# Tuning a minibinder against chorismate mutase

A proline sits in a helical stretch near the end of the target chain, flanked by an arginine and an aspartate. It belongs to chorismate mutase from Anaeromyxobacter, and an 84-residue minibinder is modelled with its strands lying against this stretch and a nearby loop. Every structure and binding outcome here comes from computation, not measurement.

The target, possibly one domain of the full protein: MRGIRGATQIDANSVLAMEDGVAELCHAINDANGITQDEIVWAIFTVTHDLDADFPARAARVKGGWDRVPMICSREVPVPGSLPRTVRVLAHVDSGTPADARHVYLRGAKVLRPDLHK

The starting binder: GLKVNVKIDIDKDKLYVVIEVENEGESEEEFEKKLKKLKDWGEKQGYKALTYKNVVGLSIDANGDLEKAEKDFDKAFAAFKAAQ

Structure prediction before any mutation:
Amino acid sequence: MRGIRGATQIDANSVLAMEDGVAELCHAINDANGITQDEIVWAIFTVTHDLDADFPARAARVKGGWDRVPMICSREVPVPGSLPRTVRVLAHVDSGTPADARHVYLRGAKVLRPDLHK
Amino acid sequence: GLKVNVKIDIDKDKLYVVIEVENEGESEEEFEKKLKKLKDWGEKQGYKALTYKNVVGLSIDANGDLEKAEKDFDKAFAAFKAAQ
């Protein structure tokens, strides 16, 4: 079992932008870790306070291929100076793959983990 | 100078610094040079650095001493800002 972190930055506070960004993130997490949704025990999404047009968990279900994953959403802690329009996810994965977790940071969220990018 | 907002986070043995840079009426080219100068400075300190829009992200290995790493960053960044 392992925890997989993910993050991305949503282009605008809208349903369509949330769907595009979250779908990309979900697929990237599956691909990077060699998993399917059935190996995801649960996931928790957070959003920064400037993202209130949609639920990232809904976007994950309808566009991200995570329609059988138990998920909840919450607001991110609003620390001043934090990256805006950010969606984060923590996925608890139970897979037979004997691999280290591959954390996935996309779009503007890459600045949160410069050590993961070349 | 340089007008910024800085957020520092700690995870395991690293500091993750997010530096949001204000465009103070510069041209797009001048602002991009300002961001690059900050990114290059971070790399000269031995940090890993990435830029996206008006943000520079840094990753700092603490080498077992998070408090020292933060103090070293604060001192080096203050000197960098003073030189701008």

Each trial makes one substitution in the running best, which at first is the starting binder.

1. How does the G57R variant bind compared with the running best? Far more weakly, by prediction, so it is dropped. The binder's G57, on strand 4, only grazes target V111 and P114, and with arginine there no reliable pose emerges. Glycine has no side chain, so its light contact may reflect a close fit with little room to spare.

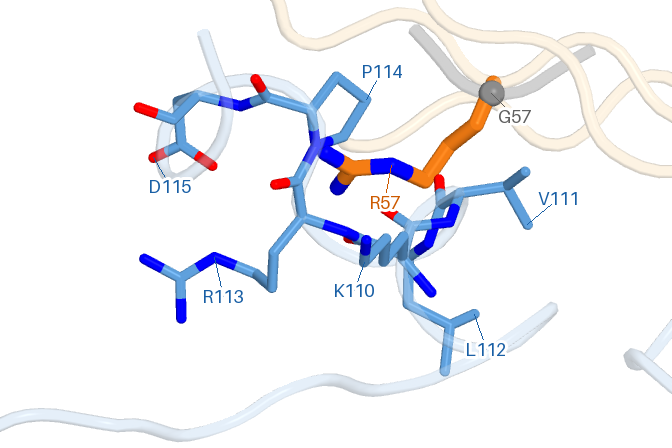
G57R laid onto the earlier pose beside target residues K110 to D115, with the old residue gray, the new one orange and the target blue. Throughout, dashed lines are the polar contacts of just the one model drawn; the discussion ignores those that don't recur across predictions.

2. Is S59Y expected to increase affinity? No, a decrease is expected, and serine stays. Both residues rest against target P114 and D115 from strand 4. Elsewhere, binder K7 loses target V79 and nears R88, while binder K14 nears target R113, putting positive charges together. Binder K48 also leaves target D115. The large ring probably nudges the binder out of place.

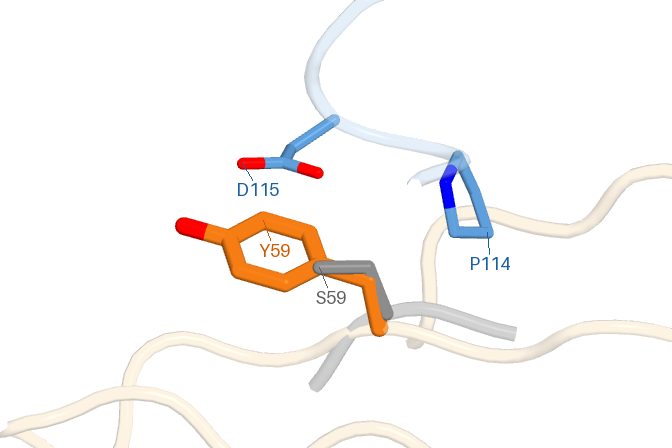
S59Y with target P114 and D115.

3. Does K7L outperform the running best? It does in the prediction, and it is carried forward. On strand 1, leucine lies against the same target loop residues as lysine did: V79, G81 and S82. Binder D11 also gains a salt bridge to target R113. A nonpolar side chain plausibly suits this uncharged patch better than one ending in a positive charge.

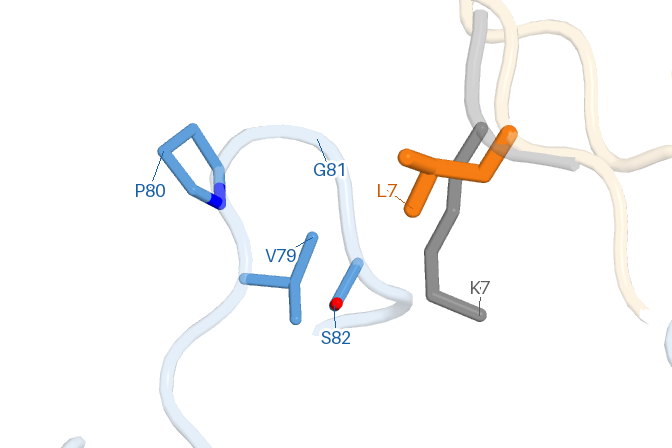
K7L with target V79, P80, G81 and S82.

4. Tighter or looser binding after L7V? Neither, really, in the model, so leucine stays. The shorter valine keeps target V79 and G81 but no longer reaches S82. This suggests that nonpolar character matters more here than length.

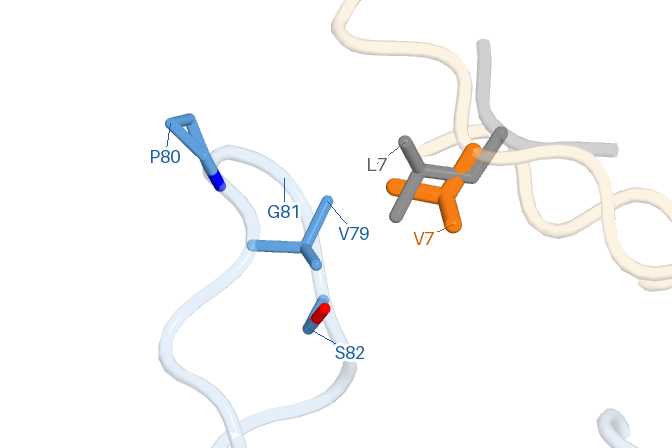
L7V with target V79, P80, G81 and S82.

5. What does G57V do to the bound state? It is predicted to destabilise it severely, and glycine is kept. The glancing contact with target V111 and P114 gives way to a complex that cannot be placed with confidence. Valine is uncharged and much smaller than arginine, which points to crowding as the shared problem.

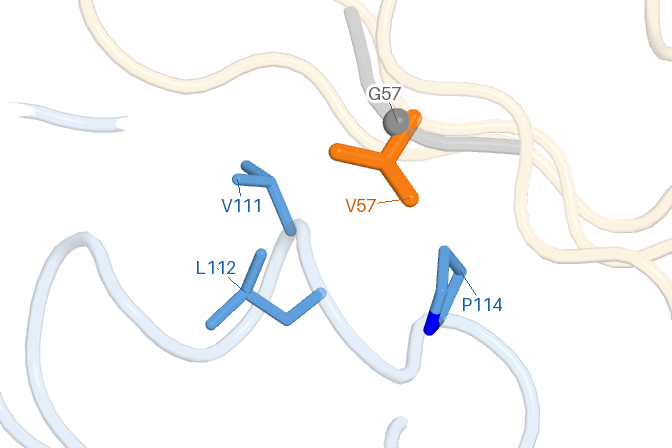
G57V laid onto the earlier pose beside target V111, L112 and P114.

6. Would S59V strengthen the binder's grip? No, the computed grip is much weaker, and the substitution is discarded. Valine still meets target P114 and D115, but binder D11 and K14 lose their salt bridges to target R113 and D115, and binder L7 leaves target G81. Valine branches right beside the backbone, where extra bulk may be even harder to accommodate than tyrosine's ring.

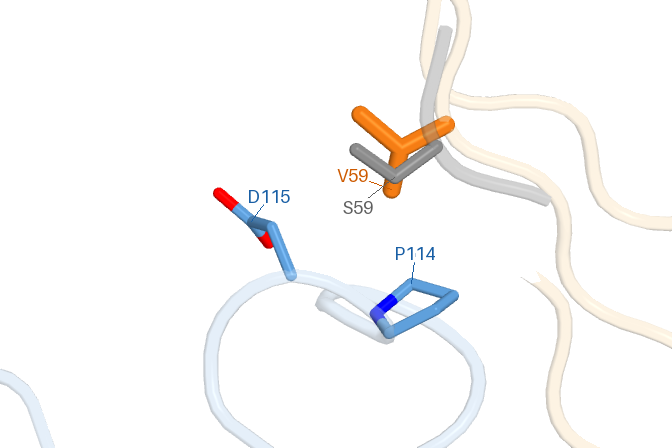
S59V with target P114 and D115.

7. How does A49S compare with the running best? It is predicted to bind about as well, so alanine remains. Either residue, on strand 3, just brushes target P114. Neighbouring binder K48 loses its contact with that proline at no evident cost. A small hydroxyl group seems tolerable here.

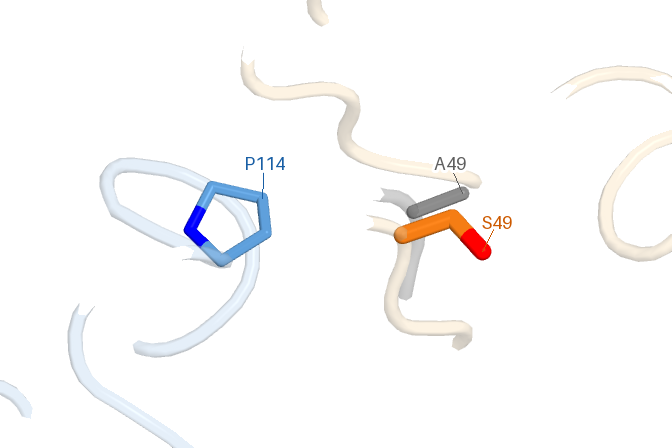
A49S with target P114.

8. Should K14R raise affinity? No, it is expected to lower it, and lysine stays. From strand 2, arginine keeps the salt bridge to target D115 and adds packing against it, but also comes close to the positive target R113. Binder D11 loses its salt bridge to R113, and binder L7 loses target G81. The broader charged group may be unable to reach the aspartate without disturbing the arginine.

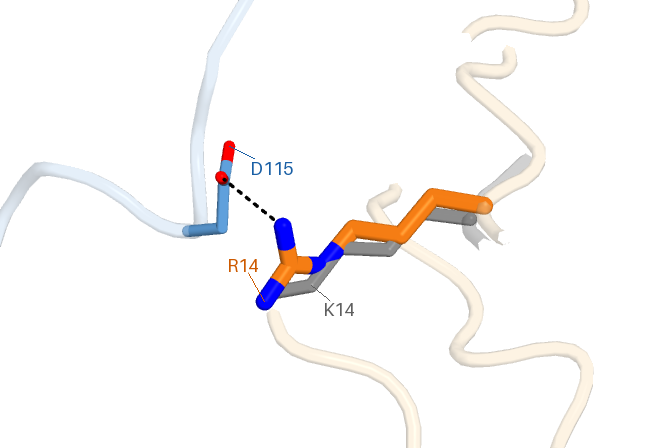
K14R with target D115.

9. Is Y16H an improvement on the running best? No, it underperforms in the model and is set aside. The strand 2 tyrosine lies against target R113 and D115 and hydrogen-bonds to D115. Histidine touches and hydrogen-bonds to R113 alone. Binder N5 and E20 pick up target G81 as L7 loses it, and binder D9 forms a salt bridge with target R5. These gains apparently cannot replace tyrosine's reach to the aspartate.

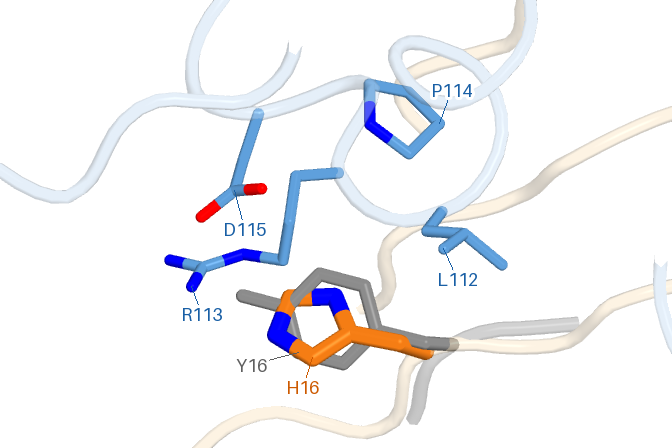
Y16H with target L112, R113, P114 and D115.

10. Does Y52S tighten or loosen binding? It tightens predicted binding and joins K7L in the running best. The strand 3 tyrosine presses on target G108, whereas serine only skims target Q9, G108 and V111. The contacts alone do not explain the gain, though removing a bulky ring may let the strand settle more comfortably.

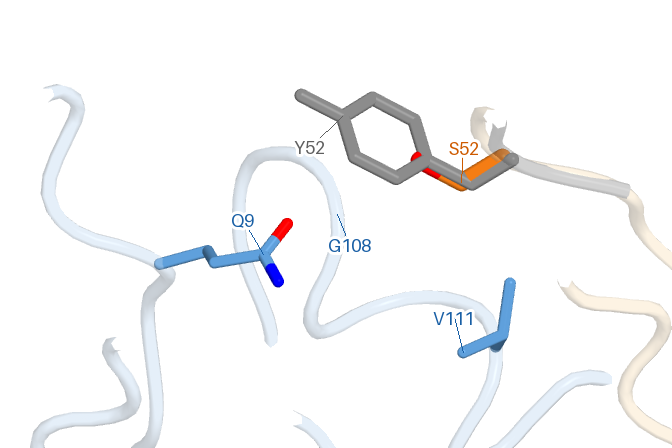
Y52S with target Q9, G108 and V111.

11. How does S59A affect the bound state? The modelled stability is essentially unaltered, and serine is retained. Alanine nestles against target P114 and D115 just as serine does. Taken with tyrosine and valine, this implies that the position needs smallness and can do without the hydroxyl.

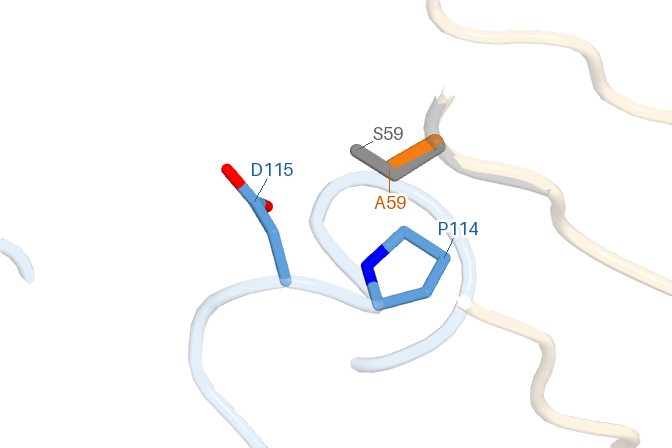
S59A with target P114 and D115.

12. Would N5P give a firmer hold? No, a weaker one is predicted, so asparagine stays. On strand 1 it lightly touches target P80 and G81, while proline makes no lasting contact. Binder V6, I8 and D9 pick up target G81, L112 and R5 respectively, but binder L7 loses target V79 and S82. Proline lacks the backbone NH used in strand pairing, so it may distort the strand and displace the leucine.

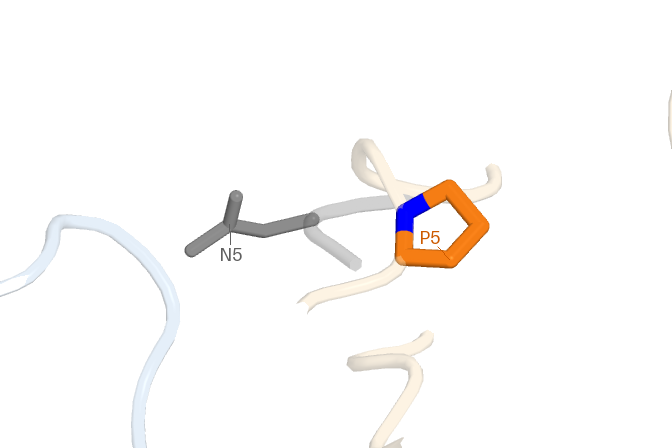
N5P, with the old binder laid onto the new pose and no target residue near enough to draw.

13. How does the G57I variant fare against the running best? It is predicted to bind far more weakly and is not kept. Where glycine sits lightly against target V111 and P114, isoleucine yields no dependable pose. Its nonpolar chemistry would ordinarily suit these neighbours, so lack of space is again the likely cause.

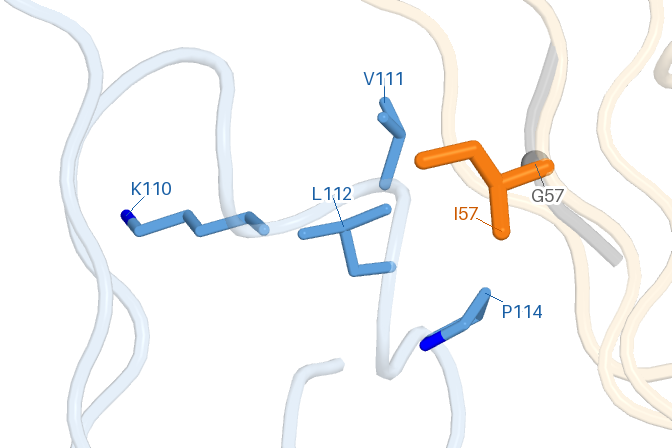
G57I laid onto the earlier pose beside target K110, V111, L112 and P114.

14. Is higher affinity expected from A49E? No, a large decrease is expected, and alanine stays. Alanine only grazes target P114, and the glutamate variant has no convincing pose. Since serine is tolerated, the extra length, the negative charge or both may be responsible.

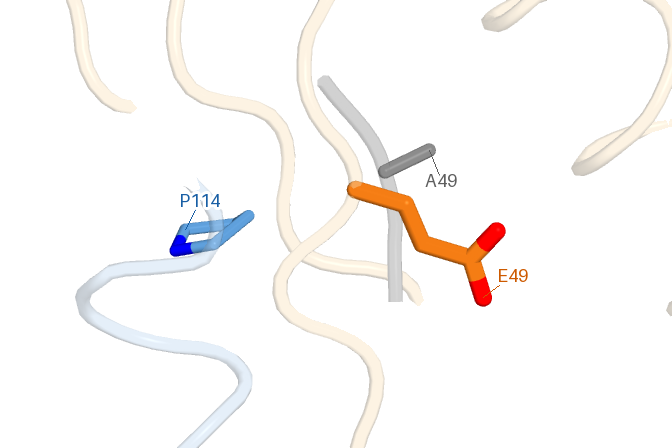
A49E laid onto the earlier pose beside target P114.

15. Does L50N beat the running best? No, it falls far short in the prediction, and leucine is kept. From strand 3, leucine fits against target K110, P114 and H117. Asparagine keeps P114 and gains V111 but loses K110 and H117. A polar amide is probably a poor match for the proline ring and the hydrocarbon stem of the lysine.

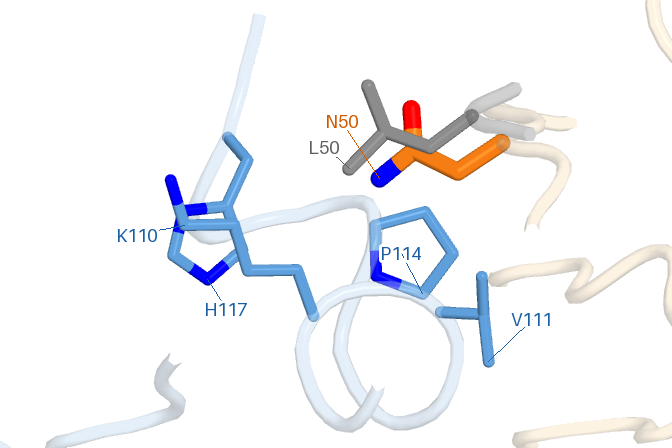
L50N with target K110, V111, P114 and H117.

16. Is binding tighter or looser with G57L? Much looser, as modelled, so glycine remains. Its faint contact with target V111 and P114 is again replaced by an uncertain pose. Leucine branches farther from the backbone than valine or isoleucine, so moving the branch does not seem to relieve the crowding.

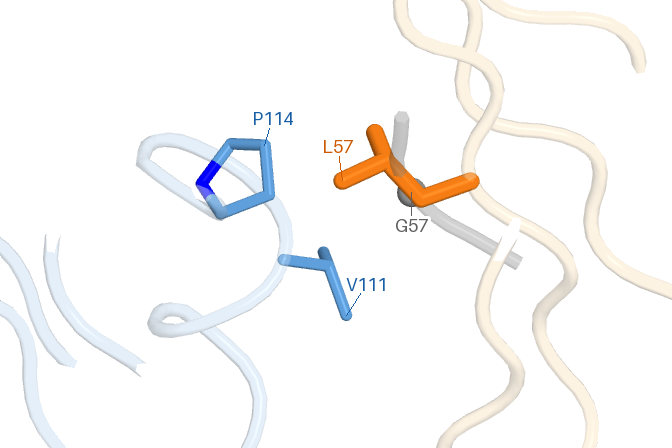
G57L laid onto the earlier pose beside target V111 and P114.

The best design overall is K7L+Y52S, which is predicted to bind better than the starting binder and has a confidently modelled interface.

Its sequence: GLKVNVLIDIDKDKLYVVIEVENEGESEEEFEKKLKKLKDWGEKQGYKALTSKNVVGLSIDANGDLEKAEKDFDKAFAAFKAAQ

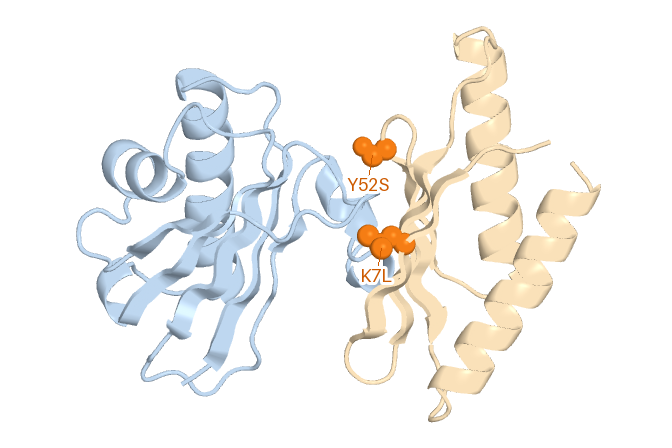
The whole final complex, with the target pale blue, the binder pale orange and the side chains at positions 7 and 52 as orange spheres.

For this target, the predictions favor a close fit around P114. On the binder, that means leucine at 50 for nonpolar packing, glycine at 57, and serine or alanine at 49 and 59. They favor binder Y16 against target R113 and D115, and binder K14 in a salt bridge with D115. Against the target's V79 to S82 loop, position 7 does better with leucine or valine than with lysine, and near target G108, position 52 does better with serine than with tyrosine. Binder D11, K48 and V55 also contact target R5, P114 and V111 respectively, but their preferences are untested.

The predictions argue most strongly against bulk at 57, valine at 59, glutamate at 49 and asparagine at 50. They also disfavor tyrosine at 59, arginine at 14, histidine at 16 and proline at 5.